The target is a plant procollagen-proline 4-dioxygenase from Pentapetalae, possibly just one domain of the full protein. The site combines a short helical stretch, the loop after it and neighboring strands and loops, presenting aromatic and aliphatic side chains with charged residues nearby.

Target sequence: MATKVRVFLYRGFLSEEECDHLISLRKETTEVYSVDADGKTQLDPVVAGIEEKVSAWTFLPGENGGSIKVRSYTSEKSGKKLDYFGEEPSSVLHESLLATVVLYLSNTTQGGELLFPNSEMKPKNSCLEGGNILRPVKGNAILFFTRLLNASLDGKSTHLRCPVVKGELLVATKLIYAKKQARIEESGECSDEDENCGRWAKLGECKKNPVYMIGSPDYYGTCRKSCNAC

The starting design is an 89-residue minibinder that meets this surface with helices 1 and 4.

Starting sequence: MEKKKISLRRLLKAMIYFINEHPDEKYKEVKEKIEELEKEAKKAKSEETLDEIIKKLREVLEEADKDAPYDEVLFNIVDNAQMHLSILQ

Folding the sequences together gives this model.
Amino acid sequence: MATKVRVFLYRGFLSEEECDHLISLRKETTEVYSVDADGKTQLDPVVAGIEEKVSAWTFLPGENGGSIKVRSYTSEKSGKKLDYFGEEPSSVLHESLLATVVLYLSNTTQGGELLFPNSEMKPKNSCLEGGNILRPVKGNAILFFTRLLNASLDGKSTHLRCPVVKGELLVATKLIYAKKQARIEESGECSDEDENCGRWAKLGECKKNPVYMIGSPDYYGTCRKSCNAC
Amino acid sequence: MEKKKISLRRLLKAMIYFINEHPDEKYKEVKEKIEELEKEAKKAKSEETLDEIIKKLREVLEEADKDAPYDEVLFNIVDNAQMHLSILQ
């Protein structure tokens, strides 16, 4: 009961096609993104389907989740942090992060395992010694909670990304927070959900990152009004 | 009250969907209890009624939790549902 790690593995959560699609979005260029005759951008139904599956698996509201972010790690590109929180401020992580979803988009040849060093009763739980580590398998997903049910931080959820030794680790992460947006009554209206939407639209983000800015059929875009998507 | 009702109904529907993705006769009883609670939530007109439905859901989860150490599907259902309930309050 109290000793069980709250880490869930979903084998085959994403198809190979879904994995490849997410990888392709990371490589998107700044070239002009064409719109149809009605002035609407093309929606990304693959990402919307993935978001829906994440909400269905986690039982967590979609409005509590951040955008899916794709990252790449190699032996030469390890990143500054050994976790999957990226550049999120410590205050935000400590105050409101509830759950993390890790979507494996590739297999590594060697390394890149997910390790929970504080979650084991055994004395040897490290990247060097193996133990209870989770290997990257294309299409698999990991869900783990950073908070206990009483909302306190769960120290057993501390995780490490083991170094990639050979190959490339491509992952998508989705961070899900305990806090909700106060703008639920605006659903169905043409609105922006962030004060920076006007600035981002002027910088070309509507074309560079259309799923986040404009959205998809099952994912409400952050800046739909500024992007003229409604 | 409307946000609580919508969130509770979303949870109950997500639980039913997840159970259907793992078809096994041993989940029939828990599924039926959740389906009954979803029907009650749909008709709910007061916060007191929603709180009673949440109490009944917690009882269903407590019973399922007895088998969760031996069934990863049940453990996933119970833990995810309890986490959702923690943010619903």

All structures and effects described here come from computational prediction, and none is measured. Each variant is built on and compared with the parent, meaning the best design up to that point. Mutations always refer to the binder.

## Variant 1: A14M

Ala14, on binder helix 1, rests against target Phe59. With A14M present, the binder's hold on the target is predicted to loosen sharply.

The variant has no reliable bound pose, so there are no new contacts to inspect. Alanine lets a helix approach a surface closely, and methionine is probably too long for the space. The parent keeps Ala14.

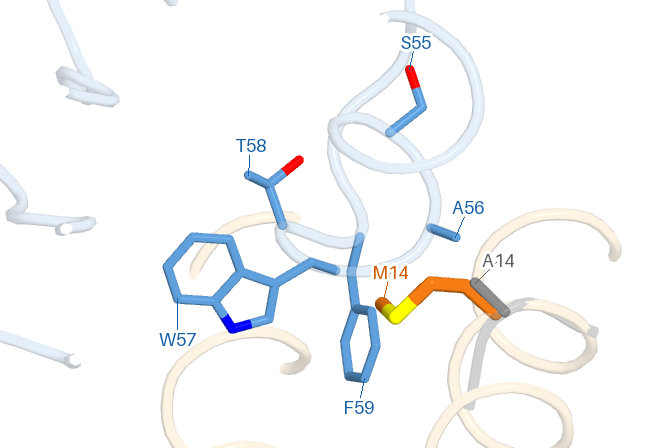
A14M overlaid on the parent's pose near target Ala56, Trp57 and Phe59, with the old side chain in gray, the new one in orange and target residues in blue. Here and below, any dashes link polar atoms that lie close in one sampled model; the description keeps to bonds found in a majority of the models.

## Variant 2: D79F

Asp79, on binder helix 4, lies against target Arg6 and Phe8 and forms a salt bridge with the arginine. The D79F variant's affinity is estimated to be higher than the parent's.

Phe79 keeps both neighbors and also reaches target Phe145 and Leu149. Covering this hydrophobic patch seems to be worth more than the salt bridge, whose charges must compete with water. D79F is carried forward.

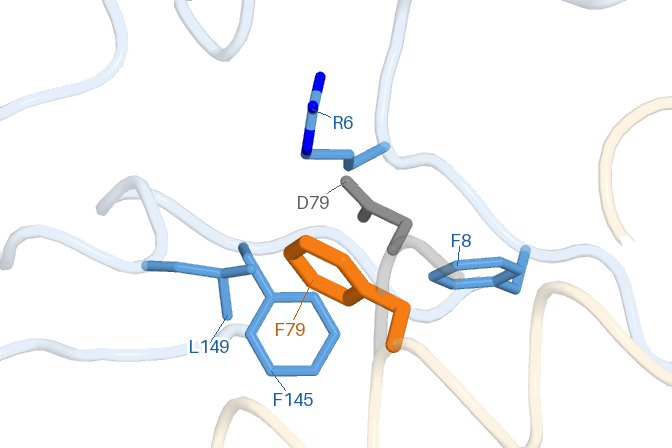
D79F with target Arg6, Phe8, Phe145 and Leu149.

## Variant 3: F79Q and M83W

Binder Phe79 covers the patch just described, while Met83, a turn along helix 4, contacts target Leu98, Phe145 and Leu149. Against the parent, F79Q with M83W is predicted to bind far more weakly.

No dependable pose emerges. Glutamine may cover the patch poorly, and a rigid tryptophan may not fit where flexible methionine does, but the two effects cannot be separated. Neither mutation is kept.

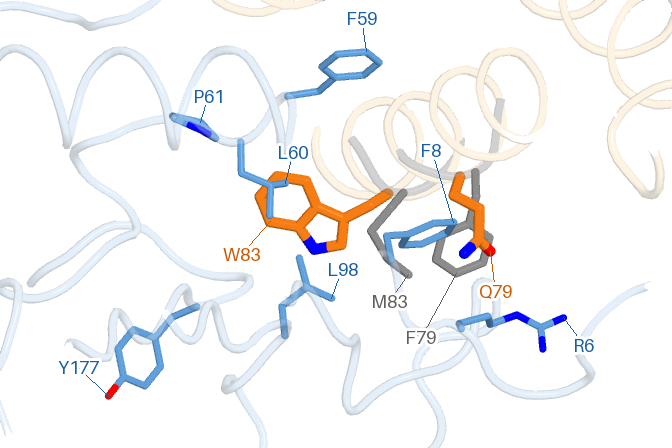
F79Q and M83W overlaid on the parent's pose, with target Arg6, Phe8, Phe59, Leu98 and Tyr177.

## Variant 4: F75L and N80I

On binder helix 4, Phe75 touches target Phe8. Binder Asn80 hydrogen-bonds to the backbone of target Trp57 and sits against Thr58, Phe59 and Phe145. Together, F75L and N80I are expected to strongly disfavor complex formation.

The binder cannot be placed with confidence. Leucine gives up an aromatic contact, and branched isoleucine cannot make asparagine's side-chain hydrogen bond. Either could be responsible, and both are dropped.

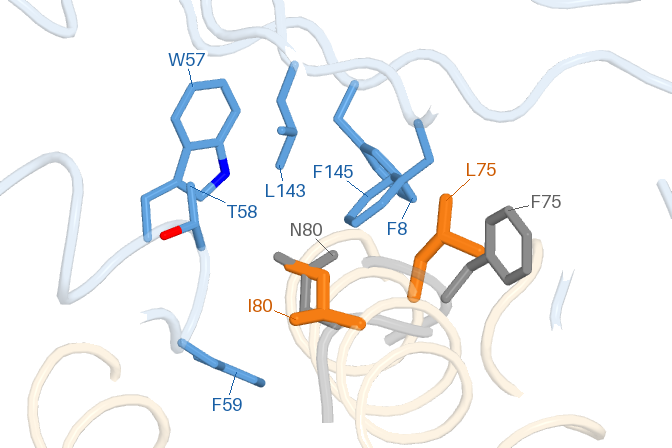
F75L and N80I with target Phe8, Trp57, Thr58, Phe59 and Phe145.

## Variant 5: A81I

Ala81, on binder helix 4, is another small residue touching target Phe59. When A81I is evaluated for binding, the prediction is strongly unfavorable.

The bound arrangement becomes uncertain. A plausible reading is that isoleucine crowds either the target's ring or the binder's own helices around it. Ala81 stays.

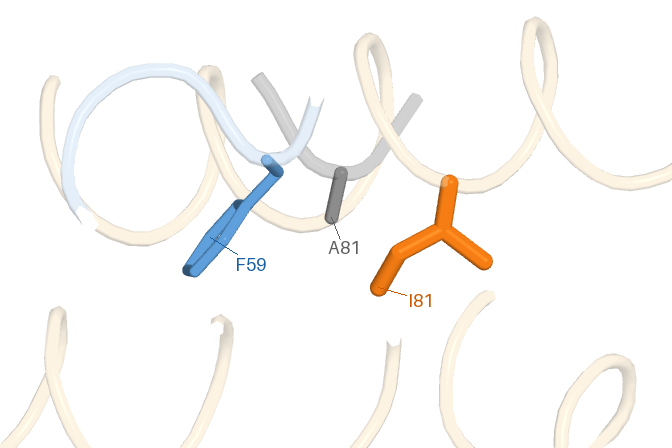
A81I beside target Phe59.

## Variant 6: I6R and N76H

Ile6, on binder helix 1, makes no consistent target contact. Asn76, on helix 4, touches target Phe8 and hydrogen-bonds to Trp57. Provided I6R and N76H are both present, the binder's hold is predicted to tighten greatly.

His76 nestles against target Phe8, Trp57 and Phe59 and hydrogen-bonds to the Trp57 backbone, while binder Arg6 still has no steady partner on the target. Binder Ala14, Met83 and Ile87 gain contacts with target Ala56, Leu148 and Leu98, respectively. In exchange, binder Arg10 loses its salt bridge to target Glu63, and target Trp57 loses its contact with binder Phe18 and its hydrogen bond with binder Asn80.

A ring that can also hydrogen-bond suits this aromatic cluster, making histidine the likelier contributor, though neither mutation is tested alone. Both are carried forward.

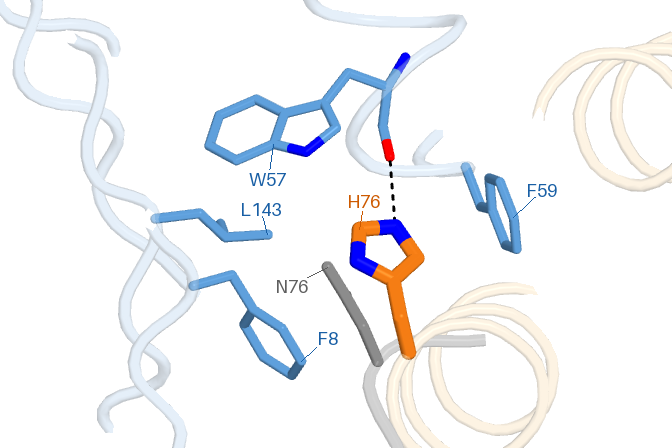
N76H with target Phe8, Trp57, Phe59 and Leu143.

## Variant 7: Q82N

Gln82, on binder helix 4, leans on target Leu149. The Q82N variant's estimated affinity is close to the parent's.

Asparagine makes the same contact despite being one carbon shorter, so the exact reach seems unimportant. The parent keeps Gln82.

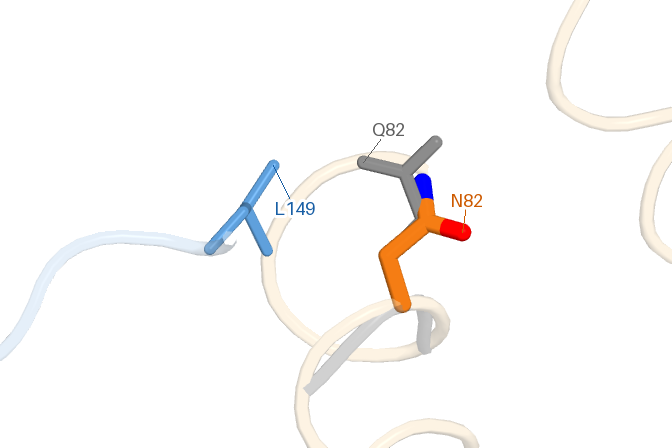
Q82N beside target Leu149.

## Variant 8: E21R

Glu21, on binder helix 1, only grazes target Tyr10. E21R versus the parent comes out equivalent in predicted binding.

Arg21 lies against Tyr10 and hydrogen-bonds to it, while binder Met83 loses contact with target Leu98. These changes may cancel, or a hydrogen bond at the rim may simply be worth little. E21R is not kept.

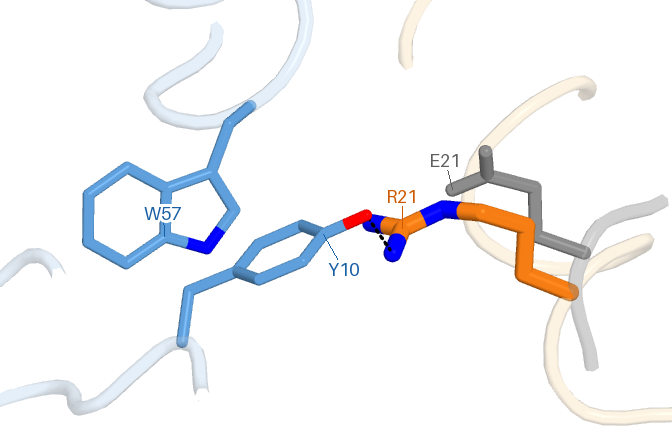
E21R with target Tyr10 and Trp57.

## Variant 9: N80M and H84F

Binder Asn80 now contacts target Thr58, Phe59 and Phe145. His84, a turn along helix 4, touches target Pro61 and hydrogen-bonds to the Phe59 backbone. N80M with H84F is predicted to disfavor complex formation.

Met80 reaches further, adding target Phe8 and Leu143, and Phe84 keeps Pro61 without the hydrogen bond. The pose shifts: binder Arg10 and Ile87 pick up target Glu63 and Ala178, while binder Ala14, His76 and Met83 lose target Ala56, Phe8 and Leu148, respectively. The longer methionine may push the binder out of position, although this pair alone cannot assign the blame. The parent stands.

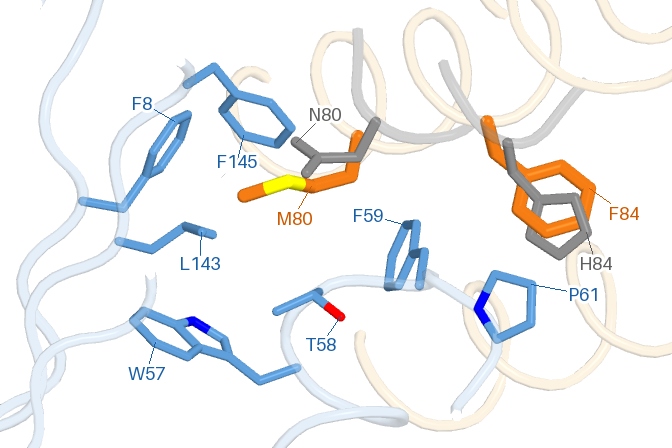
N80M and H84F with target Phe8, Thr58, Phe59, Pro61, Leu143 and Phe145.

## Variant 10: N80R

Here binder Asn80, against target Thr58, Phe59 and Phe145, changes alone. The computed verdict on N80R is unfavorable for binding.

Arg80 gains target Phe8, Trp57 and Leu143, gives up Phe145 and hydrogen-bonds to the Trp57 backbone. Binder His76 loses its own bond to that backbone, along with its packing against Trp57 and Phe59. Arginine appears to gain its contacts at its neighbor's expense, so Asn80 stays.

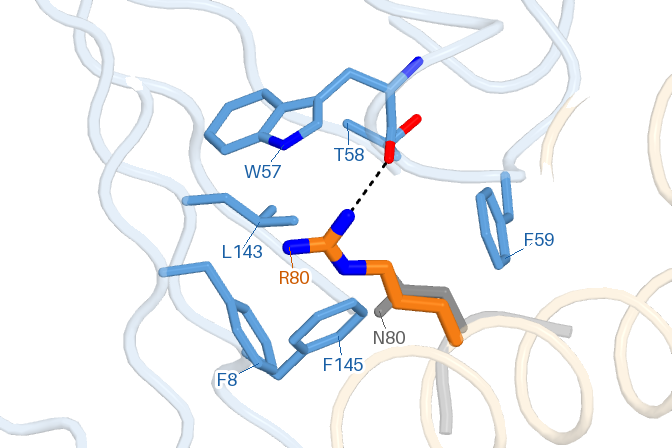
N80R with target Phe8, Trp57, Thr58, Phe59, Leu143 and Phe145.

## Variant 11: A14V and H76Y

Binder Ala14 touches target Ala56 and Phe59, and binder His76 sits among target Phe8, Trp57 and Phe59. With A14V and H76Y in place, the binder's hold is expected to stay about the same.

Val14 keeps both contacts. Tyr76 preserves histidine's interactions and adds target Leu143 and a further hydrogen bond to Trp57, while binder Asn80 loses target Thr58. Both mutations look tolerated, though a gain from one could mask a loss from the other. Neither is kept.

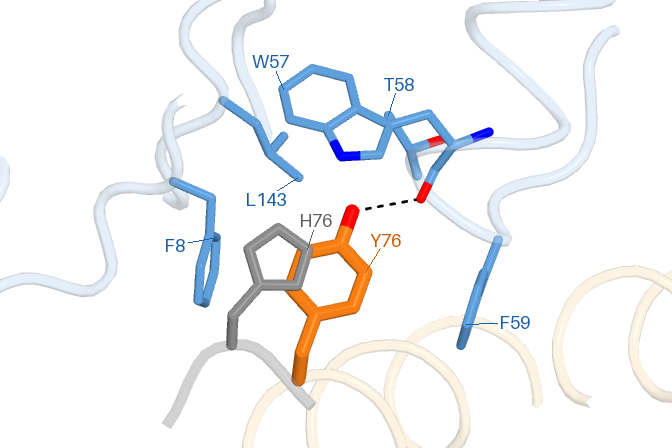
H76Y with target Phe8, Trp57, Thr58, Phe59 and Leu143.

## Variant 12: F79L and H84F

In this parent, binder Phe79 contacts target Arg6, Phe8 and Phe145, while binder His84 meets target Pro61 and the Phe59 backbone. The affinity with F79L and H84F is estimated to be near the parent's.

Leu79 keeps the same partners, suggesting that nonpolar bulk can serve here without a ring. Phe84 trades the hydrogen bond for contact with target Leu60. Binder Ile87 gains target Ala178, and binder Ala14 loses target Ala56. The parent is unchanged.

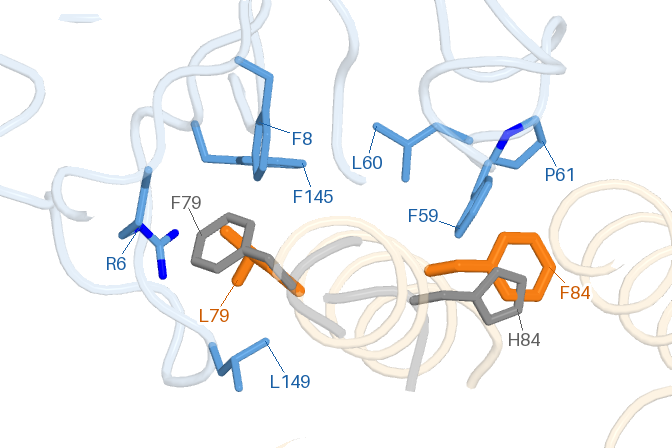
F79L and H84F with target Arg6, Phe8, Leu60, Pro61 and Phe145.

## Variant 13: S7M and F79Y

Ser7, on binder helix 1, just brushes target Pro61, and binder Phe79 lies on target Arg6, Phe8 and Phe145. Set against the parent, S7M with F79Y gives equivalent modelled binding.

Met7 settles onto Pro61, and Tyr79 retains the ring's contacts while hydrogen-bonding to target Arg6. These additions bring no evident benefit, perhaps because the ring already supplies the useful packing. Neither is carried forward.

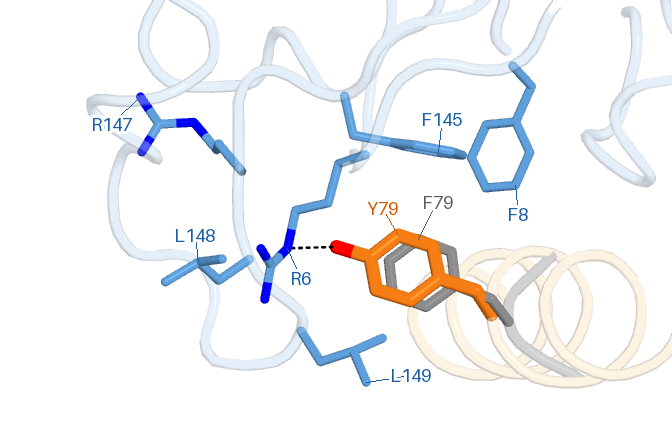
F79Y with target Arg6, Phe8, Phe145 and Leu149.

## Variant 14: Q82R

Binder Gln82, next to target Leu149, becomes longer and positively charged. Q82R is predicted to leave complex formation essentially unaffected.

Arg82 still touches Leu149 and finds no new partner. Together with Q82N, this suggests a permissive edge position. Gln82 remains.

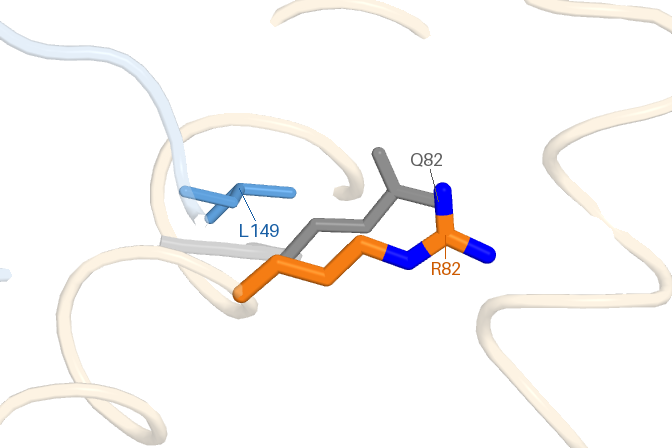
Q82R beside target Leu149.

## Variant 15: K3Q

Lys3, on binder helix 1, sits near another positive charge, target Lys180. Assessed for its effect on binding, K3Q is predicted to be neutral.

Gln3 replaces the like-charge pairing with a hydrogen bond to Lys180. Water may screen these flexible side chains enough that neither interaction matters much. K3Q is not kept.

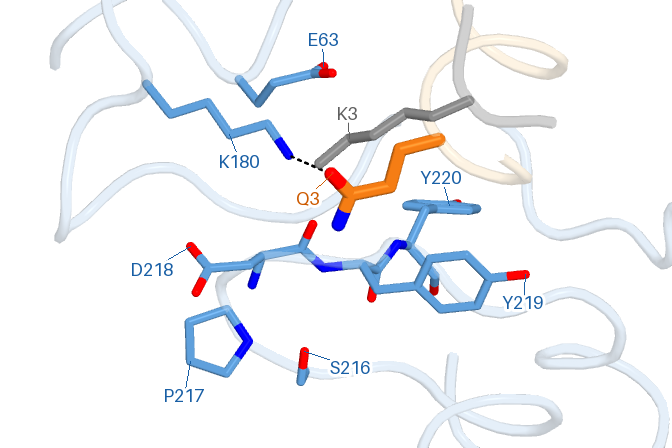
K3Q with target Glu63, Lys180 and the stretch from Ser216 to Tyr220.

## Variant 16: H84F

Binder His84, which touches target Pro61 and hydrogen-bonds to the Phe59 backbone, now changes alone. With H84F present, the binder's grip is predicted to hold about steady.

Phe84 rests on target Leu60 and Pro61. Elsewhere, binder Arg10 forms a salt bridge with target Glu63, binder Glu21 hydrogen-bonds to target Tyr10, and binder Ile87 reaches target Ala178. These gains may offset the lost backbone bond. The result also points to N80M as the likelier problem in variant 9. The parent keeps His84.

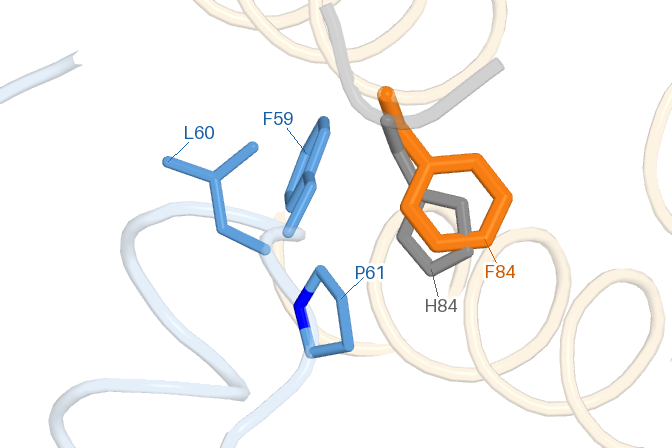
H84F with target Phe59, Leu60 and Pro61.

## Variant 17: F18P

Phe18, within binder helix 1, presses against target Phe59. The F18P variant's affinity is estimated to be far below the parent's.

No trustworthy pose is found. Proline removes the aromatic contact and lacks the backbone NH needed for helical hydrogen bonding, so it probably distorts the helix as well. Phe18 stays.

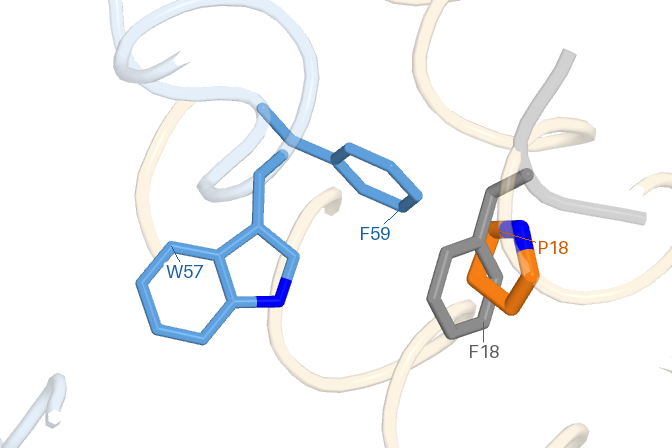
F18P overlaid on the parent's pose, with target Trp57 and Phe59.

## The best design and what the target wants

The best design is variant 6, which carries I6R, N76H and D79F. It has a confidently modelled interface and is predicted to bind far better than the start.

Final sequence: MEKKKRSLRRLLKAMIYFINEHPDEKYKEVKEKIEELEKEAKKAKSEETLDEIIKKLREVLEEADKDAPYDEVLFHIVFNAQMHLSILQ

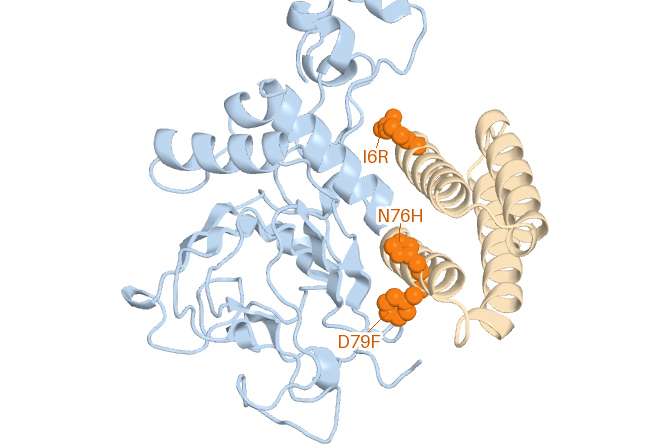
The final complex, with the target in pale blue, the binder in pale orange and the side chains changed by I6R, N76H and D79F as orange spheres.

The predictions favor a binder that fits closely around target Phe59, using hydrophobic Leu11, Met15 and Phe18 together with small residues at 14 and 81. Along binder helix 4, they favor a hydrogen-bonding ring at 76 (histidine, or apparently tyrosine) and hydrophobic bulk at 79 (phenylalanine, with leucine and tyrosine tolerated in paired mutations). Compact Asn80 fares better than any variant replacing it, and Met83 and Ile87 cover the surface around target Leu98.

Binder position 84 accepts histidine or phenylalanine, and the changes tried at 3, 7, 21 and 82 make little predicted difference, even when they add contacts. The predictions argue against a long side chain at 14 or 80, extra bulk at 81, aspartate at 79 and proline at 18, as well as the pairs F79Q with M83W and F75L with N80I. Overall, they favor covering the target's aromatic patch without crowding the residues that let both helices sit close to it.